Biochemist: The target is a bacterial anaerobic benzoate catabolism transcriptional regulator, or possibly one domain of it: MKLRIQLGLNVQEIRRSRGISQEALAHAADIDRGYVGKIENAKHAATIDVIEAIAKALDTEPMELLKPRC

The starting nanobody, numbered sequentially along its chain, is: QVQLVESGGSLVQPGGSLRLSCAASGRTADLLVMGWFRQAPGKEREFVAAIKLRGGTTNYADSAKGRFTLSRDNTKNTVYLQMNSLKPDDTAVYYCAALALNIEMRNPSHVHYWGQGTQVTVSS

Folding the sequences together gives this model.
Amino acid sequence: MKLRIQLGLNVQEIRRSRGISQEALAHAADIDRGYVGKIENAKHAATIDVIEAIAKALDTEPMELLKPRC
Amino acid sequence: QVQLVESGGSLVQPGGSLRLSCAASGRTADLLVMGWFRQAPGKEREFVAAIKLRGGTTNYADSAKGRFTLSRDNTKNTVYLQMNSLKPDDTAVYYCAALALNIEMRNPSHVHYWGQGTQVTVSS
Repeated sequence: MKLRIQLGLNVQEIRRSRGISQEALAHAADIDRGYVGKIENAKHAATIDVIEAIAKALDTEPMELLKPRC
Repeated sequence: QVQLVESGGSLVQPGGSLRLSCAASGRTADLLVMGWFRQAPGKEREFVAAIKLRGGTTNYADSAKGRFTLSRDNTKNTVYLQMNSLKPDDTAVYYCAALALNIEMRNPSHVHYWGQGTQVTVSS
């Protein structure tokens, strides 16, 4: 599975499991409102800095966002 | 998926003290911040105090600093608000609040979970 797709699915799974909107996650990570949606749908390449910001907003390790699914 | 249950609200005289508690149940492993807001009649809900559940960092509104102390039981998902030197202006419904994101708890619109509220009345 492409890393971009794994990132998108992992971010979406964690966000949805916590009941958090894409807009709320974007605000917490200090990134553009629509950017979370693009990342989750694998429509945009995320920089290492963006991955780190999302991980910090979720209080999790960046590796958890990149781990293989299943 | 998280329920917050407040207790401890009552009628107290000015200068008195009161301890509020909030117990979280359900899917509490995802919670990152817990705290308190209050709403006086005819006013907007305002921030009082919050604690980050990892690390224990506390933050207080200016109106609470020096009089209120927020603490938690590390073995329980429970936070306490010790309110000292109470004034009539402290009369409000106090709401427990929780976040599942690592952000400052200041704006009520960003809160993910609310309790039912507990009434605190300071009679003059």

How does it sit?

Structural biologist: Its CDR3 lies against the target's helices, with Leu101 touching target Ile20, Ala24 and Ala28. CDR1 meets target Ser17, Arg18 and Asp59, and Arg54 in CDR2 forms a salt bridge with that aspartate. All structures and outcomes here are predictions, and real binding may differ.

Biochemist: What does the nanobody's Leu101 to Tyr do?

Structural biologist: Predicted binding is reduced. Leucine suits the nonpolar patch around target Ile20 and Ala28, whereas the mutant has no reliable placement. The ring may be too bulky.

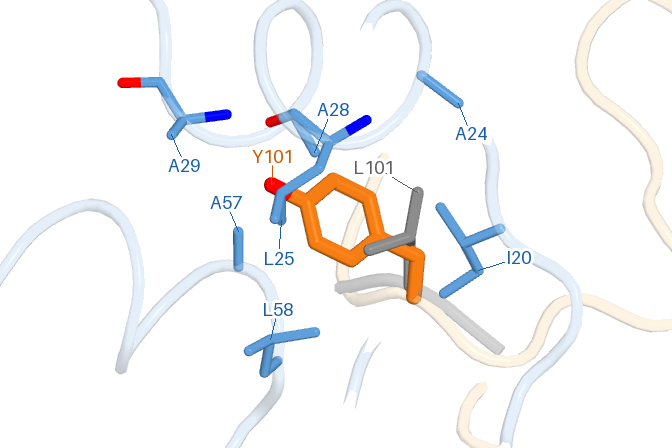
Leu101 to Tyr overlaid on the earlier pose near target Ile20, Ala24 and Ala28, with the old side chain gray, the new orange and target residues blue. Each close-up shows one of several predicted models, with close polar atoms joined by dashes; the text follows the consensus of the predictions, so the two can differ.

Biochemist: And Ala100 to Arg, in CDR3?

Structural biologist: That leaves predicted binding essentially unchanged. Either residue rests against target Arg18 and hydrogen-bonds to it through its own backbone, so the longer side chain adds nothing evident.

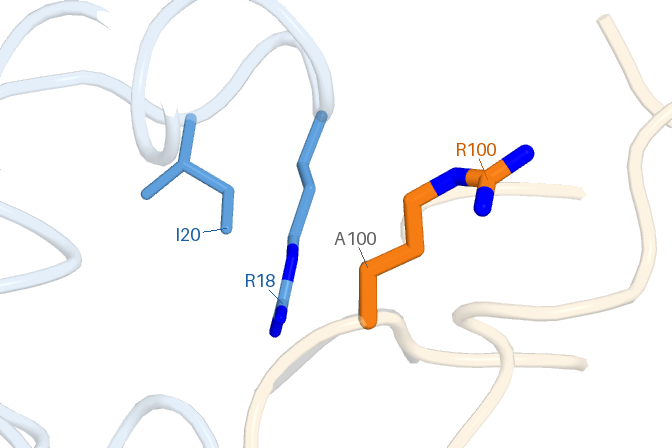
Ala100 to Arg beside target Arg18 and Ile20.

Biochemist: What about Leu101 to Trp?

Structural biologist: Predicted binding is reduced, and the model cannot settle on a pose. Tryptophan is hydrophobic, but probably too broad for leucine's place against the helices.

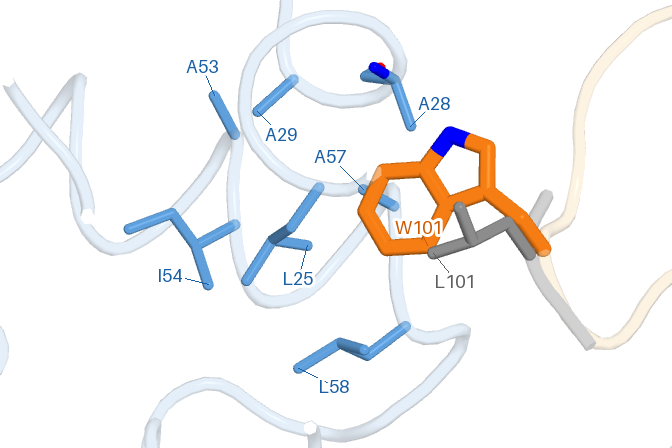
Leu101 to Trp overlaid on the earlier pose near target Leu25, Ala28 and Leu58.

Biochemist: Ala100 to Val?

Structural biologist: Predicted binding is improved, making this the best design so far. The backbone bond and packing with target Arg18 persist, although the nanobody's Arg27 leaves target Ser17. A compact, branched side chain may fit more snugly or steady the loop.

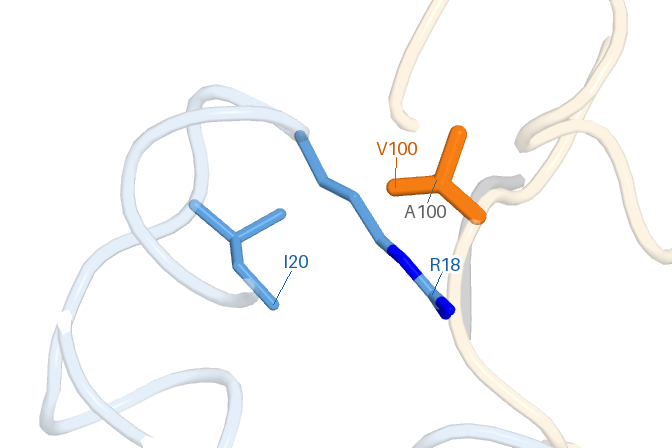
Ala100 to Val beside target Arg18 and Ile20.

Biochemist: Keeping that valine, what of Leu31 to Ile in CDR1?

Structural biologist: Predicted binding is greatly improved, and the substitution stays. Neither residue consistently touches the target, so the effect is presumably indirect, perhaps through loop shape. The nanobody's Gln1 and Tyr113 gain hydrogen bonds to the backbone of target Gly19 and Arg18, respectively, and Arg27 returns to Ser17. Arg54 loses its packing and hydrogen bond with target Asp59 but keeps the salt bridge.

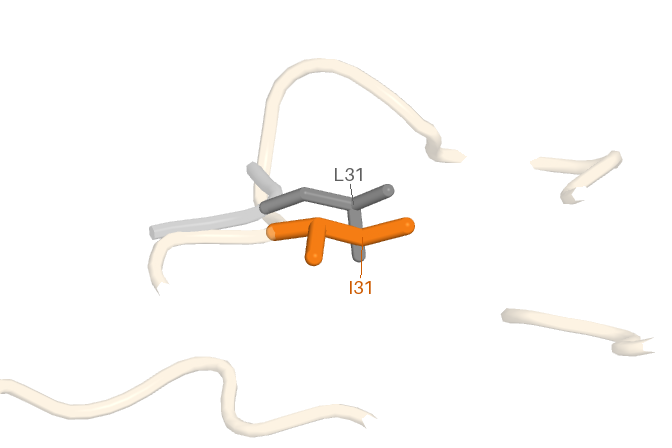
Leu31 to Ile, with no target residue close enough to draw.

Biochemist: And nearby, Ala29 to Ser?

Structural biologist: Predicted binding is about the same. Neither side chain makes lasting contact with the target, so Ala29 remains.

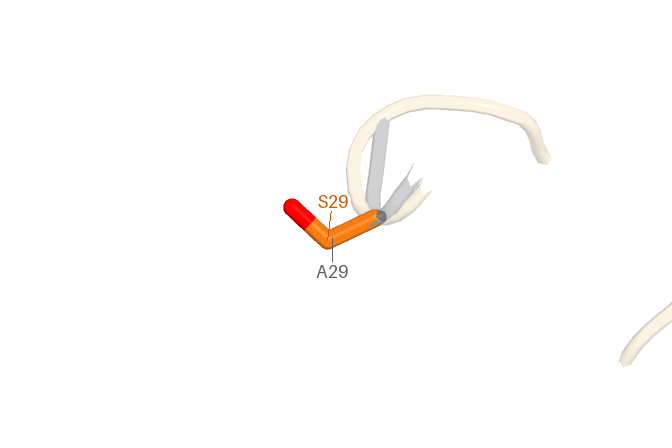
Ala29 to Ser, with no target residue within drawing range.

Biochemist: Suppose Leu32 to Tyr comes with Tyr113 to Leu.

Structural biologist: The pair sharply reduces predicted binding. Leu32 in CDR1 lies against target Asp59, and Tyr113 in CDR3 bonds to the backbone of target Arg18. The mutant has no dependable pose, and neither substitution can be blamed individually.

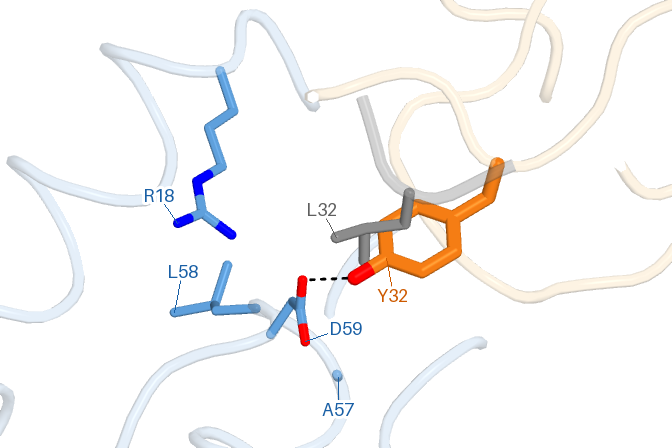
Leu32 to Tyr near target Arg18, Leu58 and Asp59.

Biochemist: How does Leu101 to Val fare?

Structural biologist: Predicted binding is greatly reduced. In the best design so far, leucine reaches target Ile20, Ala24, Leu25 and Ala28, while valine touches only Ala28. It seems too short to fill the patch.

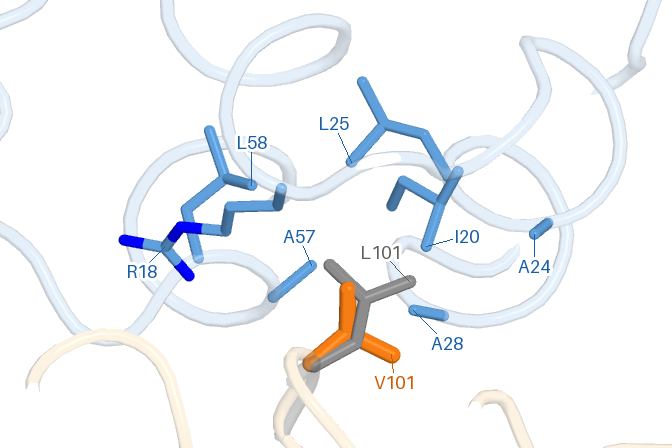
Leu101 to Val near target Ile20, Ala24, Leu25 and Ala28.

Biochemist: Gly55 to Tyr together with Ile103 to Met?

Structural biologist: Together they improve predicted binding, and both carry forward. Position 55 in CDR2 has no steady target contact either way. In CDR3, methionine lies against target His27 and Ala28, just as isoleucine does. These contacts don't explain the gain or show which substitution supplies it.

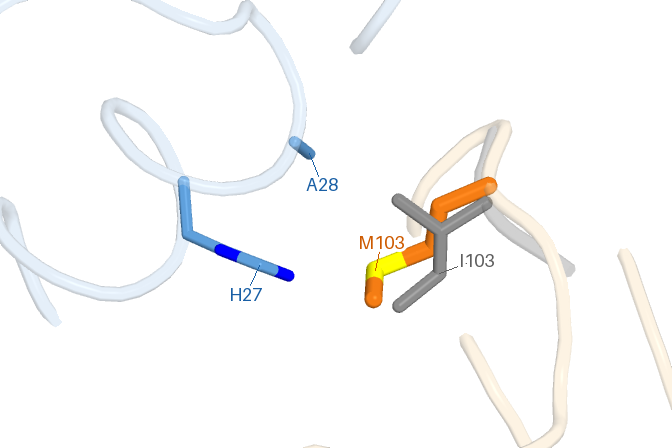
Ile103 to Met beside target His27 and Ala28.

Biochemist: What happens with Asn102 to Ile, in CDR3?

Structural biologist: Predicted binding is much reduced, with no trustworthy pose. Asparagine hydrogen-bonds to the backbone of target Lys56 and packs against Ala57, with which it also shares a backbone-to-backbone bond. Isoleucine's side chain cannot hydrogen-bond, which probably costs that anchor.

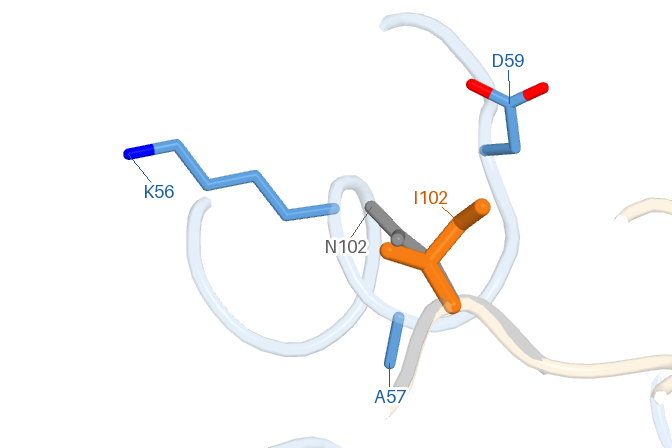
Asn102 to Ile near target Lys56, Ala57 and Asp59.

Biochemist: And Asp30 to Gly, in CDR1?

Structural biologist: This reduces predicted binding. Aspartate leans on target Arg18, which glycine only grazes. The nanobody also loses Gln1's bond to Gly19, Arg27's bond to Ser17 and Met103's packing on Ala28. Removing the side chain may loosen the loop.

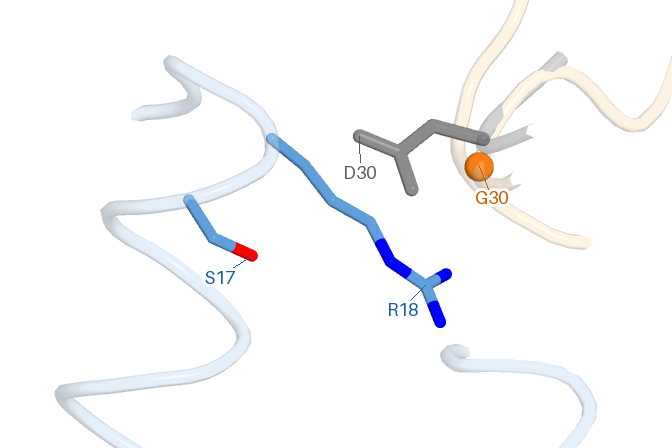
Asp30 to Gly beside target Ser17 and Arg18.

Biochemist: What about Asn102 to Asp?

Structural biologist: Predicted binding is again greatly reduced, and the placement becomes uncertain. Aspartate has asparagine's shape but, like isoleucine, lacks its side-chain hydrogen-bond donor. That suggests the backbone carbonyl of target Lys56 needs one.

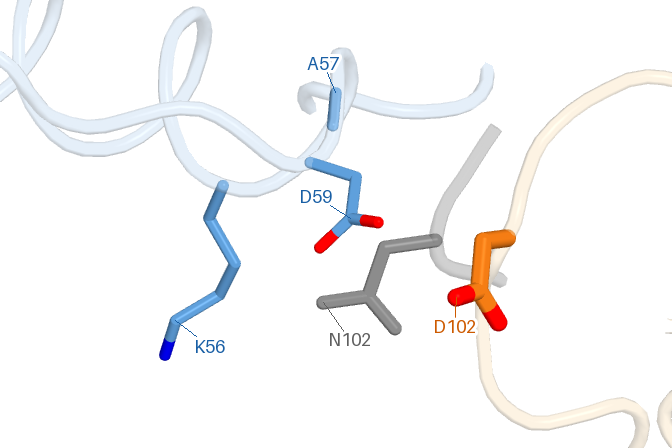
Asn102 to Asp near target Lys56, Ala57 and Asp59.

Biochemist: And taking Val100 back to Ala?

Structural biologist: The reversal strongly reduces predicted binding. The backbone bond to target Arg18 survives, but packing shifts from Arg18 to Ile20. The nanobody's Gln1 loses its bonds to target Arg16 and Gly19, and Arg27 no longer rests on Ser17. Valine appears to support this whole edge of the interface.

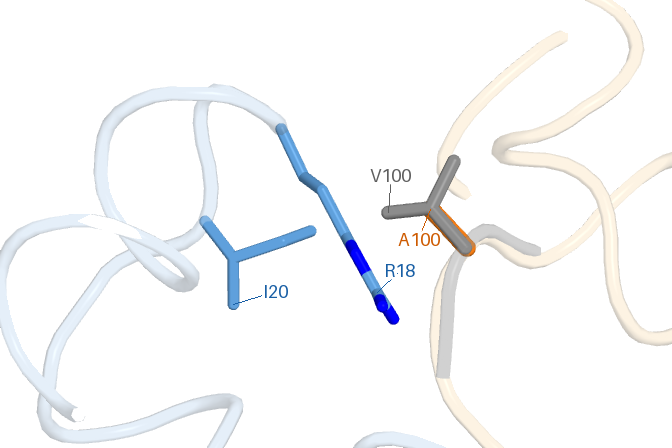
Val100 to Ala beside target Arg18 and Ile20.

Biochemist: Asp30 to Ser?

Structural biologist: Predicted binding is practically unchanged, so Asp30 stays. Serine still packs against target Arg18, although Gln1's bonds to target Arg16 and Gly19 disappear. Set beside glycine, this suggests that having a side chain matters more than its charge.

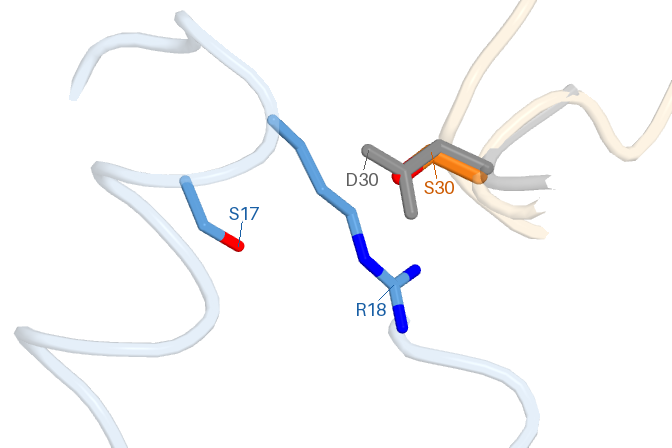
Asp30 to Ser beside target Ser17 and Arg18.

Biochemist: How about Leu101 to Phe with His110 to Ser?

Structural biologist: Predicted binding is heavily reduced, and no convincing pose emerges. Leu101 by now touches target Ile20, Leu25, Ala28 and Leu58, while His110 in CDR3 packs against and hydrogen-bonds to target His27. Crowding by the ring would fit the earlier aromatic mutants, but losing the histidine could also contribute.

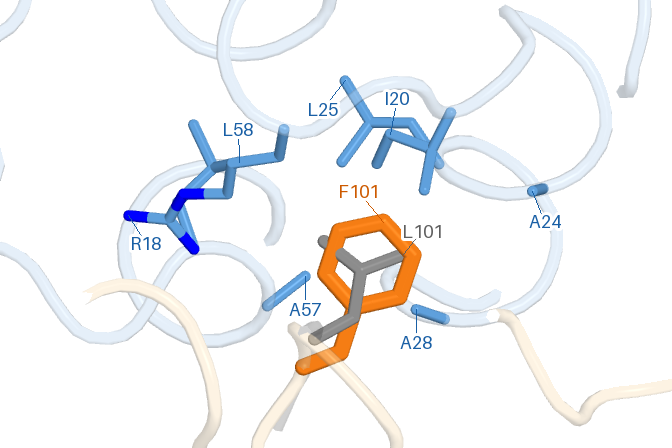
Leu101 to Phe overlaid on the earlier pose near target Ile20, Leu25, Ala28 and Leu58.

Biochemist: And Leu101 to Arg with Met103 to Tyr?

Structural biologist: Predicted binding is greatly reduced, with the pose in doubt. Arginine would bring charge into leucine's nonpolar patch, and tyrosine would put a rigid ring where methionine meets target His27 and Ala28. Their effects cannot be separated.

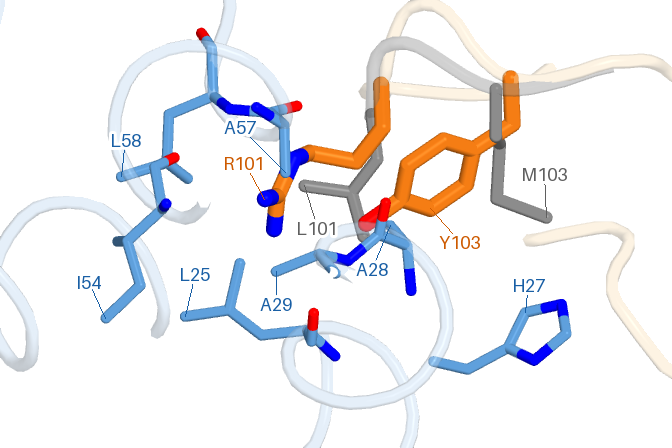
Leu101 to Arg and Met103 to Tyr overlaid on the earlier pose near target Leu25, His27 and Ala28.

Biochemist: Which design is best overall?

Structural biologist: The one combining Leu31 to Ile, Gly55 to Tyr, Ala100 to Val and Ile103 to Met. Predicted binding is greatly improved over the start, and the interface is modelled with confidence. Its sequence is: QVQLVESGGSLVQPGGSLRLSCAASGRTADILVMGWFRQAPGKEREFVAAIKLRYGTTNYADSAKGRFTLSRDNTKNTVYLQMNSLKPDDTAVYYCAALVLNMEMRNPSHVHYWGQGTQVTVSS

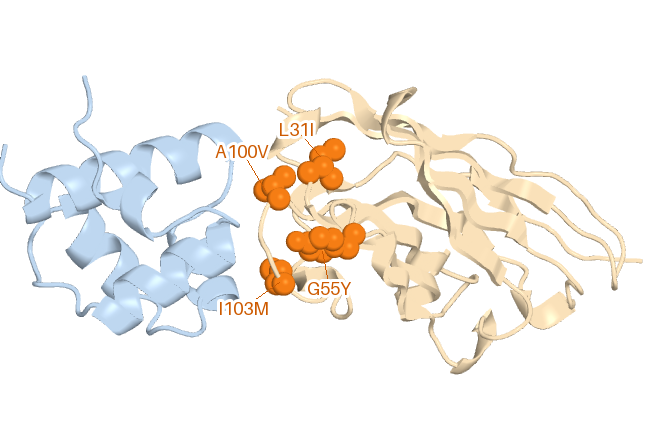
The final complex, with the target pale blue, the nanobody pale orange and side chains differing from the start as orange spheres.

Biochemist: So what does this target want from a binder?

Structural biologist: The predictions favor a CDR3 with compact, branched Val100 against target Arg18, Leu101 filling the nonpolar patch of Ile20, Leu25, Ala28 and Leu58, and Asn102 donating a hydrogen bond to the Lys56 backbone. Around that core, they favor isoleucine at 31, aspartate or serine at 30, and Tyr55 and Met103 as a pair. The nanobody's Leu32 and Arg54 meet target Asp59, His110 meets His27, and Tyr113 meets Arg18, though their individual contributions are untested. The predictions argue against large rings or a shorter side chain at 101, losing the amide at 102, returning to alanine at 100, and glycine at 30.